The binder covers a helical face of a DUF3077 domain-containing protein from Pseudomonas, a surface where leucines, alanines and aromatic rings lie among charged and polar side chains. Every structure here is a computed model of the two proteins together, and every binding outcome is a prediction drawn from such models.

The target's sequence: MTDLRPLSANPSGSSVLLLDGSRSYLDLQETAEYRLMAARDLLASFAYMEGSCADGRYLANVAEAANLLLSDAYDLLRAAREAVKRDRLSTVD

The starting binder, an 88-residue minibinder: DEEEEEEEDEEDEKEEAADEKLEKSTKLTEFILELVFYLGQLINIIEDDGDEYSFEDFAEDEDEDDELDKIAFKIQKTLISIPIILKD

A model of the two together, with the target as the first chain:
Amino acid sequence: MTDLRPLSANPSGSSVLLLDGSRSYLDLQETAEYRLMAARDLLASFAYMEGSCADGRYLANVAEAANLLLSDAYDLLRAAREAVKRDRLSTVD
Amino acid sequence: DEEEEEEEDEEDEKEEAADEKLEKSTKLTEFILELVFYLGQLINIIEDDGDEYSFEDFAEDEDEDDELDKIAFKIQKTLISIPIILKD
Repeated sequence: MTDLRPLSANPSGSSVLLLDGSRSYLDLQETAEYRLMAARDLLASFAYMEGSCADGRYLANVAEAANLLLSDAYDLLRAAREAVKRDRLSTVD
Repeated sequence: DEEEEEEEDEEDEKEEAADEKLEKSTKLTEFILELVFYLGQLINIIEDDGDEYSFEDFAEDEDEDDELDKIAFKIQKTLISIPIILKD
């Protein structure tokens, strides 16, 4: 039983990167938290930095990379909420 | 039969556990949206400063540096809140 859905951060009109929405809550939630913590650690290194224009472009590139991680985490968290709702429906019986 | 009461209690406990999972996921989603919003503002300031310079000789415009610092501070505050939610 497979539920593959494209990540939001794919290039326009692309479905190259997929997430498996049929995974358990725990799998989806932990994967999302992994992405979120990676973005947090990356941004924490840079929220501290001062910059010239070159440093500013570097900071913008880092922010764009963090946005990809955060977009993935967003998609995974939504799938994790769906997994909770599936489990709730199953265990009510 | 007394098992009917236990089944209601068990159903309530499962519903509460599910509500906690949904609440945690929703709060993390809200932090993600805040981060993306502040990161977008940060990128716009950096790129606008590079492209739009119709009076950069009022370039004693310390407000732009202050605005960038304020956005970075808000990002840092949001990042601190994430471990608090994950401390389970």

The binder meets this surface with two helices. Each candidate carries substitutions in the binder and is compared with the incumbent, the best design so far.

## Acids at 39 and 79

Should we prioritize L39E with L79D? No, predicted binding falls sharply. The binder's Leu39, on the first helix, rests against the target's Leu43, Ala63 and Asn67, while its Leu79, on the second, lies against the target's Arg40, Leu43 and Ala44. The candidate has no reliable pose. Burying charge is a plausible cost, though we cannot divide the blame between the substitutions.

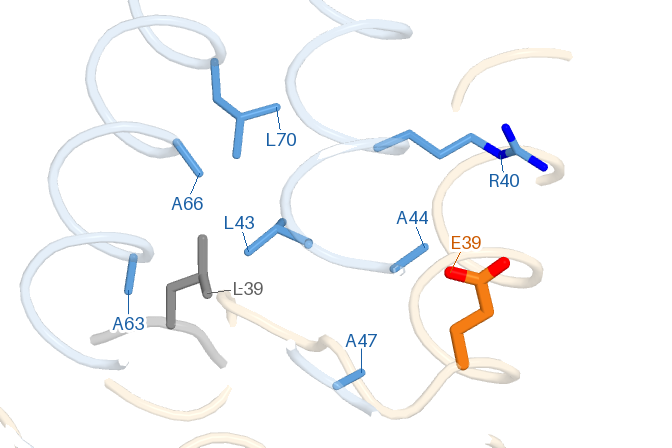
L39E laid onto the earlier design's pose near target Leu43, Ala63 and Leu70, with the old side chain gray, the new one orange and target residues blue. In every panel, a dashed line is a polar contact in that particular model; a bond that most other predictions lack is treated as absent in the text.

## Leucine at 46, histidine at 79

Is binding impaired by I46L with L79H? Yes, severely, the prediction says. The binder's Ile46, late in the first helix, covers the target's Gly56, Leu59 and Ala60. Leucine moves the side chain's branch point, and histidine puts a polar ring at binder position 79. Either might disturb the fit, but no dependable complex emerges to show which.

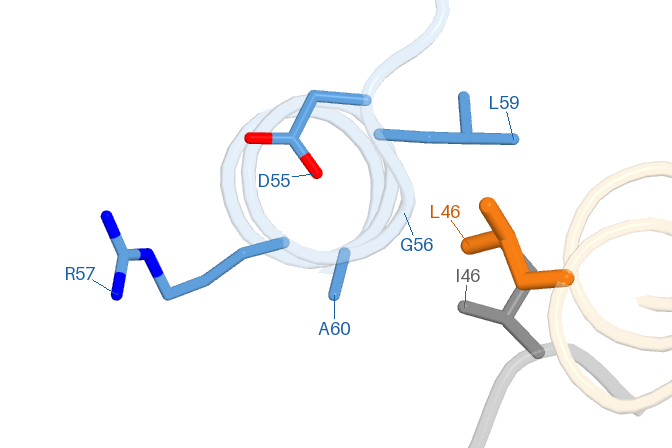
I46L beside target Gly56, Leu59 and Ala60.

## Valine at 46

Does I46V bring about stronger binding than the incumbent's? No, predicted binding roughly matches it. Valine, a carbon shorter, still meets the target's Gly56 but gives up Leu59 and Ala60, so those contacts appear dispensable. The starting design stays in place.

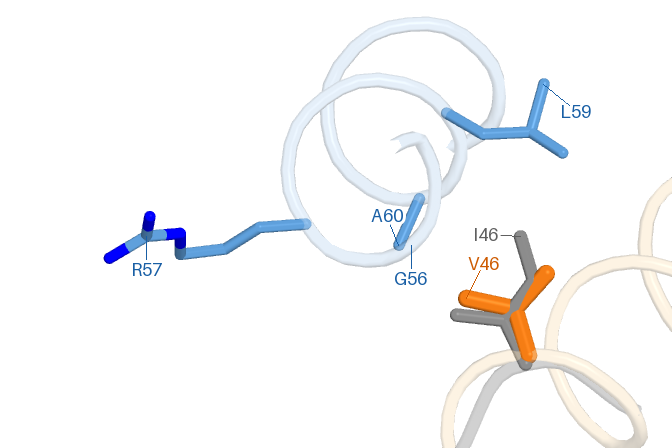
I46V with target Gly56, Leu59 and Ala60.

## Phenylalanine at 35, serine at 79

Is binding lower or higher after L35F with L79S? Lower, as modelled. The binder's Leu35, on the first helix, leans on the target's Leu70. A ring may crowd that spot, while serine withdraws nonpolar surface at binder position 79. With the candidate's placement uncertain, neither explanation can be singled out.

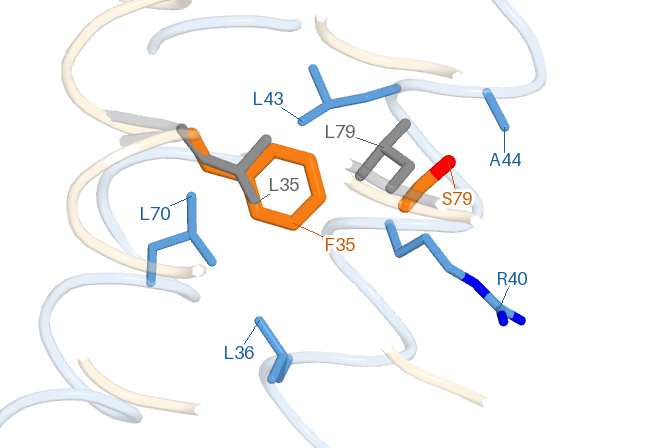
L35F and L79S among target Arg40, Leu43, Ala44 and Leu70.

## Lysine at 42, glutamine at 79

Are L42K and L79Q together likely to hurt the interaction? Yes, they are expected to hurt it badly. The binder's Leu42, on the first helix, touches the target's Leu59, an unpromising neighbor for a charged lysine. Glutamine also makes binder position 79 polar, and the model cannot place the candidate with confidence, so the cause stays open.

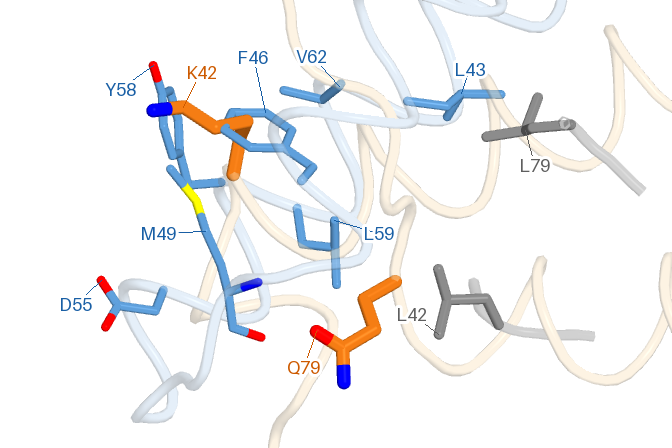
L79Q and L42K laid onto the earlier design's pose, near target Leu43, Phe46 and Leu59.

## Phenylalanine at 39, valine at 43

Should L39F with I43V go high on our list? No, computed binding drops steeply. The binder's Ile43, a helical turn beyond its Leu39, sits against the target's Ala63 and Glu64. Both replacements are hydrophobic, yet no convincing pose survives. Shape is the likely problem, whether from the larger ring, the shorter valine or both.

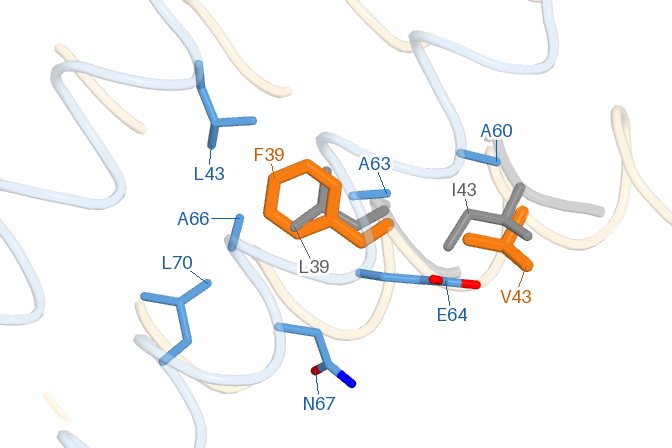
L39F and I43V facing target Leu43, Ala63, Glu64 and Asn67.

## Glycine at 39

Does L39G impair binding? Yes, predicted binding suffers heavily, and here a single substitution is responsible. Glycine leaves nothing to fill the space between the target's Leu43, Ala63 and Asn67, and it also tends to destabilize helices. The binder loses any well-defined placement, which suggests that its Leu39 is an anchor.

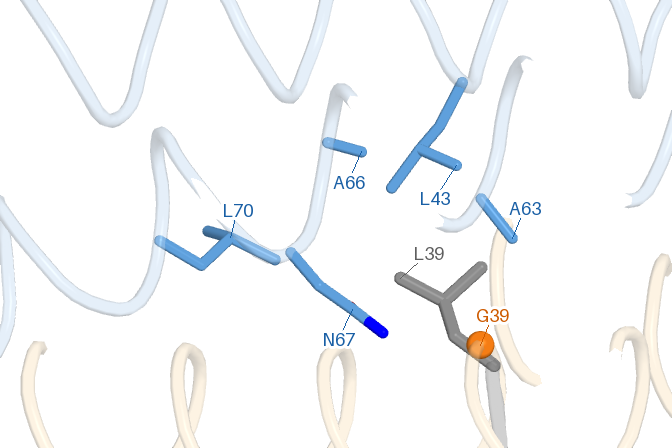
L39G opposite target Leu43, Ala63 and Asn67.

## Tyrosine at 39, glutamine at 79

Do L39Y and L79Q give stronger binding than the incumbent's? No, modelled binding weakens greatly. Both binder leucines that meet the target's Leu43 are replaced, one by a bulky ring and one by an amide, and no trustworthy pose results. That fits a preference for leucine at 39, without separating its effect from the glutamine's.

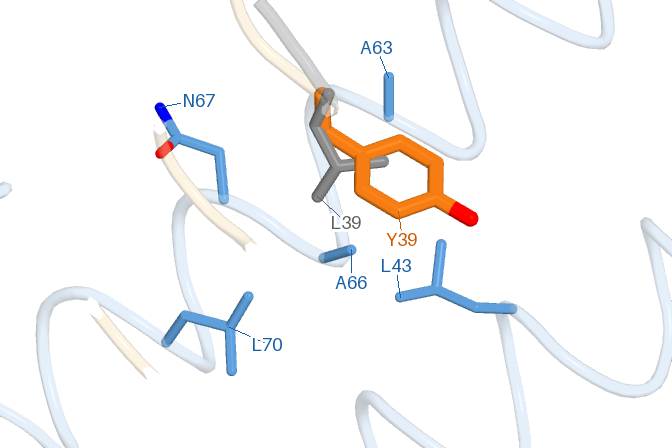
L39Y near target Leu43, Ala63, Asn67 and Leu70.

## Methionine at 32

Where does I32M leave binding, lower or higher? Much lower, by prediction. The binder's Ile32, in the middle of the first helix, nestles among the target's Leu36, Leu70, Ala73 and Tyr74. Methionine is also nonpolar, but longer, unbranched and more flexible, and with it the complex becomes uncertain. This hollow seems to need isoleucine's compact shape.

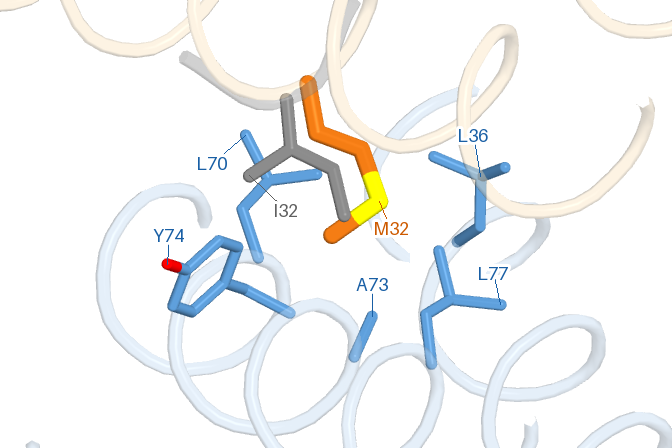
I32M amid target Leu36, Leu70, Ala73 and Tyr74.

## Serine at 18

Could you say whether A18S is likely to hurt? No, the predicted interaction stays about the same. The binder's Ala18, early in the first helix, only grazes the target's Val84 and Arg88, and serine does likewise. At this edge, a small hydroxyl apparently has little to gain or disturb, and the substitution is not kept.

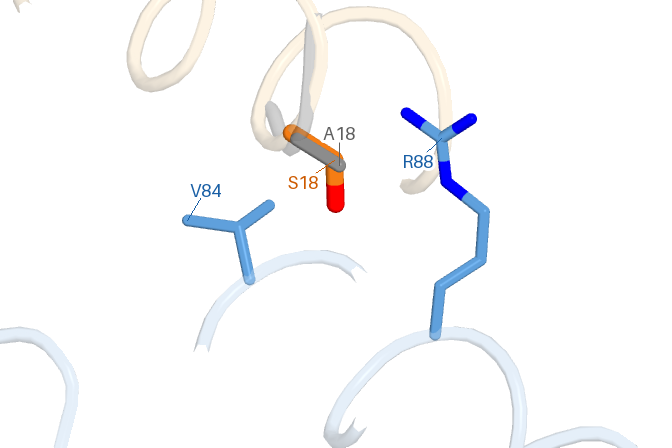
A18S next to target Val84 and Arg88.

## Leucine at 31

Does F31L deserve priority? Yes, predicted binding rises. The binder's Phe31, on the first helix, has no consistent contact with the target, and leucine merely brushes the target's Leu36. So faint a touch hardly explains the gain; perhaps the smaller side chain lets the binder's helices settle better. This candidate becomes the incumbent, and F31L carries forward.

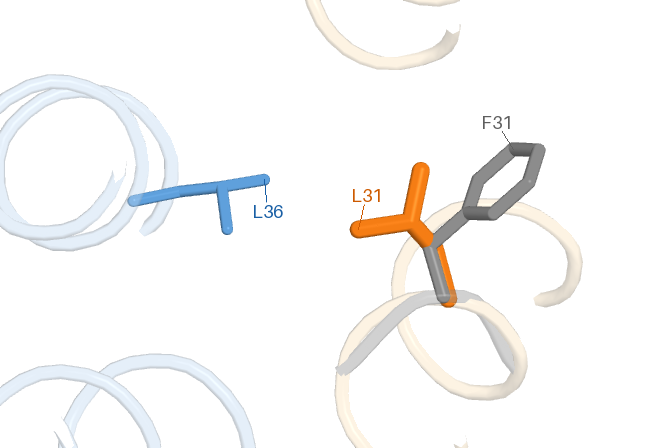
F31L beside target Leu36.

## Serine at 75, phenylalanine at 82

Is binding impaired by I75S with I82F? Yes, the computed loss is large. On the binder's second helix, Ile75 lightly touches the target's Leu43 and Phe46, while Ile82 presses against the target's Leu36 and Arg40. The candidate finds no secure pose. The ring may be too bulky, or serine may weaken the binder's own packing.

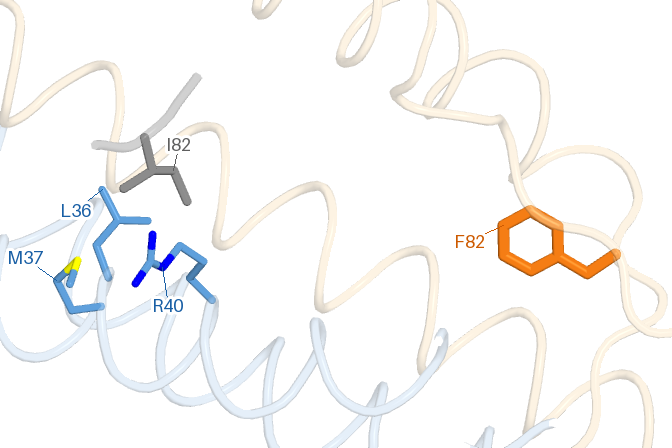
I82F laid onto the earlier design's pose, with target Leu36, Met37 and Arg40.

## Serine at 39, lysine at 42

Do L39S and L42K bring about stronger binding? No, it is predicted to be far weaker. In this incumbent the binder's Leu42 lies against the target's Phe46, and its Leu39 still meets the target's Leu43, Ala63 and Asn67. A small hydroxyl and a charge probably suit this largely nonpolar stretch poorly, though there is no credible pose to inspect.

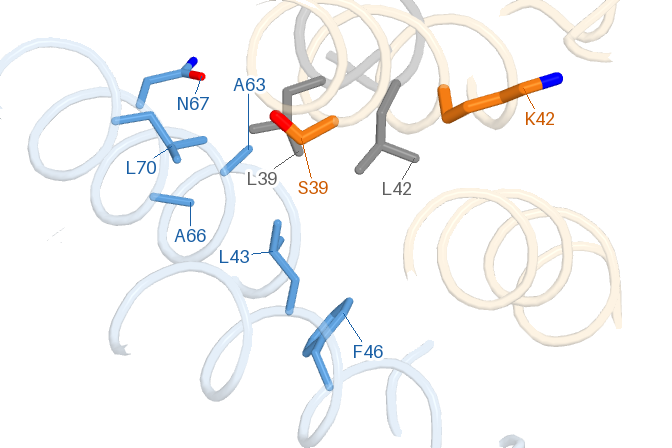
L39S and L42K near target Leu43, Phe46, Ala63 and Asn67.

## Arginine at 21, glutamine at 36

Is binding lower or higher after K21R with V36Q? Higher, in the model. Both lie on the binder's first helix. Its Arg21 rests on the target's Tyr25 and Val84, as lysine did. Its Gln36 keeps valine's contact with the target's Leu70 and adds hydrogen bonds to the target's Ser71 and Asn67 backbone. Elsewhere, the binder's Gln76 gains a hydrogen bond to the backbone of target Leu43.

An amide that reaches polar partners while preserving the packing is an attractive explanation, but neither substitution is tested alone. Both join F31L in the new incumbent.

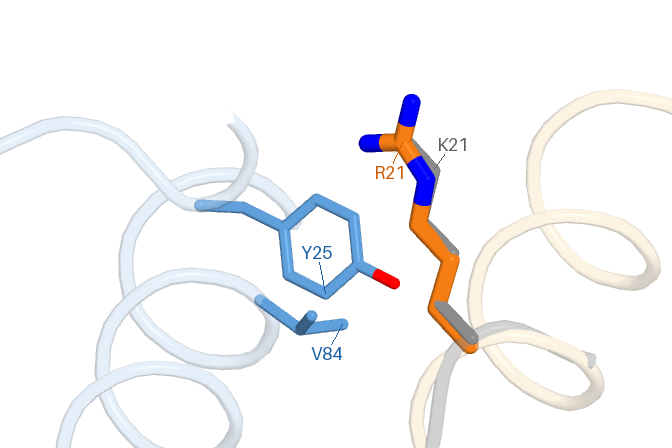
K21R against target Tyr25 and Val84.

## Phenylalanine at 42

Is L42F likely to harm the interaction? No, computed binding is essentially unchanged. The binder's Leu42 now just skims the target's Phe46 and Ala63, whereas phenylalanine settles against the target's Phe46 and Leu59. The binder's Gln76 also reaches target Ala47, but its Ile46 loses target Leu59. The gains and losses may cancel, and the incumbent stands.

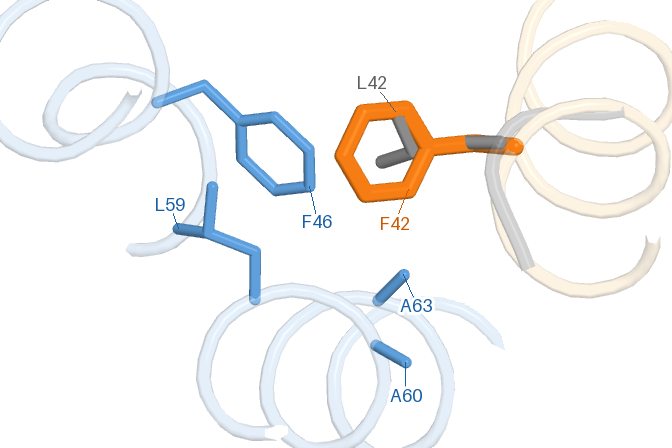
L42F with target Phe46, Leu59 and Ala63.

## Arginine at 39, tyrosine at 82

Should we prioritize L39R with I82Y? No, expected binding falls a long way. The binder's Arg39 keeps the target's Ala63 and Asn67 and forms a salt bridge with its Glu64, but lets go of its Leu43. The binder's Tyr82 has no stable target contact, giving up isoleucine's hold on the target's Leu36 and Arg40, and the binder's Leu86 loses target Glu33. The salt bridge and a few new neighboring contacts apparently cannot repay the packing lost across both sites.

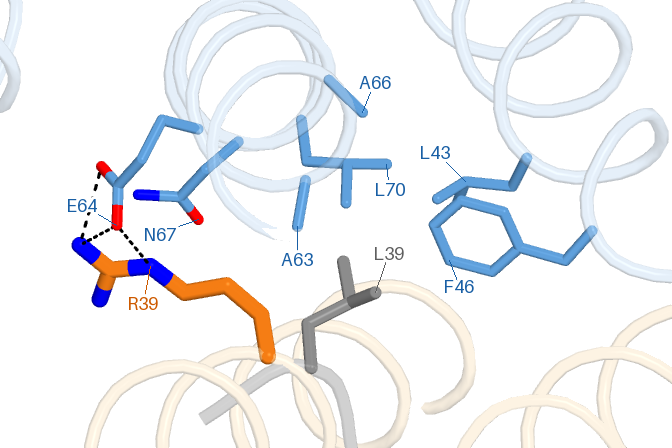
L39R among target Leu43, Ala63, Glu64 and Asn67.

## Serine at 79, methionine at 86

Do L79S and L86M impair binding? No, it is predicted to be preserved. On the binder's second helix, Ser79 keeps only a faint touch on the target's Arg40 and Leu43, while Met86 meets the target's Glu33 and Met37 as leucine did. The target's Leu43 loses its contacts with the binder's Leu39 and Gln76 but gains one with the binder's Ile75, perhaps in compensation.

Leucine at 79 is therefore not essential in this setting, which cautions against blaming that position alone for the earlier paired losses. Neither substitution is kept.

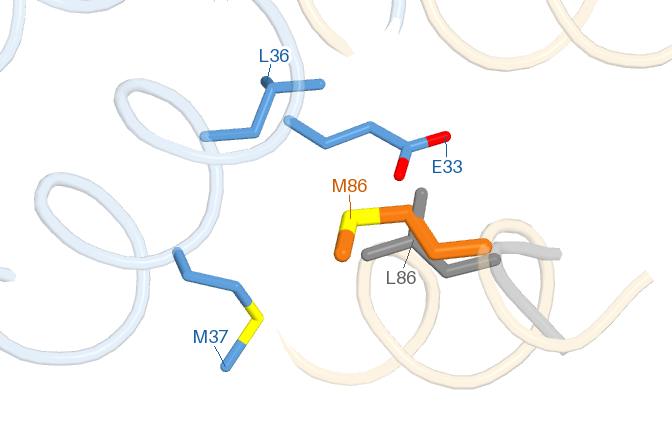
L86M beside target Glu33, Leu36 and Met37.

## Glutamine at 39, phenylalanine at 42

Does L39Q with L42F bind more strongly than the incumbent? No, predicted binding weakens. The binder's Gln39 retains the target's Leu43 but loses Ala63 and Asn67, while its Phe42 lies against target Leu59. The binder's Gln36 gains contact with target Asn67, and its Ile46 loses target Ala60. Since L42F alone is neutral, glutamine is the likelier cause, presumably filling the site less well than leucine.

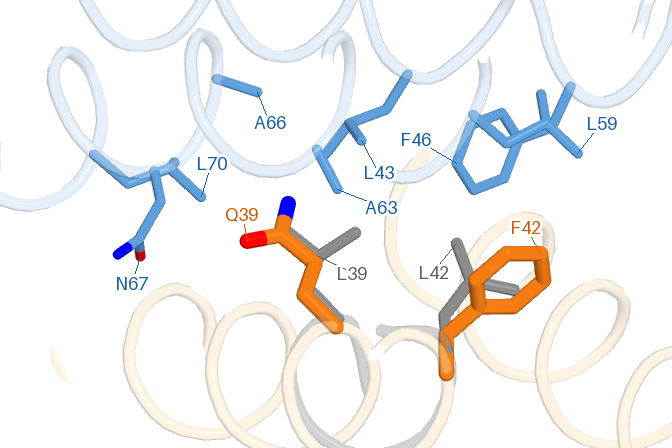
L39Q and L42F facing target Leu43, Phe46, Leu59 and Ala63.

## What the target asks of a binder

The best design carries K21R, F31L and V36Q. It is predicted to bind far better than the start, and its interface is modelled with confidence.

Its sequence: DEEEEEEEDEEDEKEEAADERLEKSTKLTELILELQFYLGQLINIIEDDGDEYSFEDFAEDEDEDDELDKIAFKIQKTLISIPIILKD

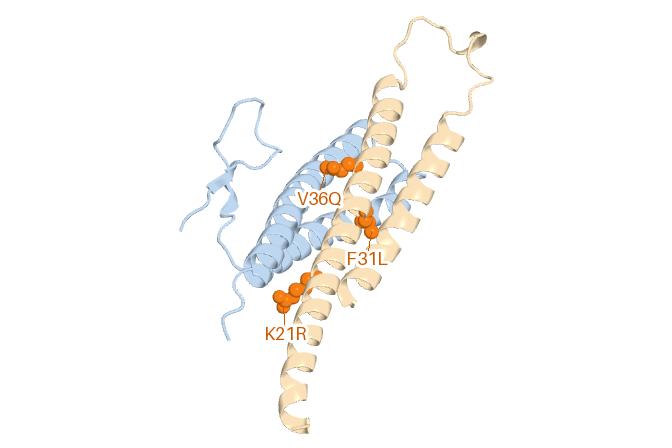
The whole final complex, with the target pale blue, the binder pale orange and the side chains that differ from the start as orange spheres.

The predictions favor branched, nonpolar side chains at the center of the binder's first helix: Ile32 among the target's Leu36, Leu70, Ala73 and Tyr74, and Leu39 among the target's Leu43, Ala63 and Asn67. They prefer leucine to phenylalanine at binder position 31, and they favor Arg21 together with Gln36, whose amide reaches the target's Asn67 and Ser71. On the second helix they support keeping Ile82 against the target's Leu36 and Arg40, although it is only ever changed in pairs.

Polar contacts complete the modelled interface, though no candidate tests them: the binder's Asp19 and Lys24 form salt bridges with the target's Arg88 and Glu33 respectively, and its Ser25 and Thr29 hydrogen-bond to the target's Arg81. There is latitude in the binder for serine at 18, phenylalanine at 42, valine at 46, and serine at 79 paired with methionine at 86.

The predictions argue most clearly against methionine at 32 and glycine at 39. On the evidence of paired substitutions, they also discourage polar, charged or aromatic residues at 39, lysine at 42 and aromatic rings at 82.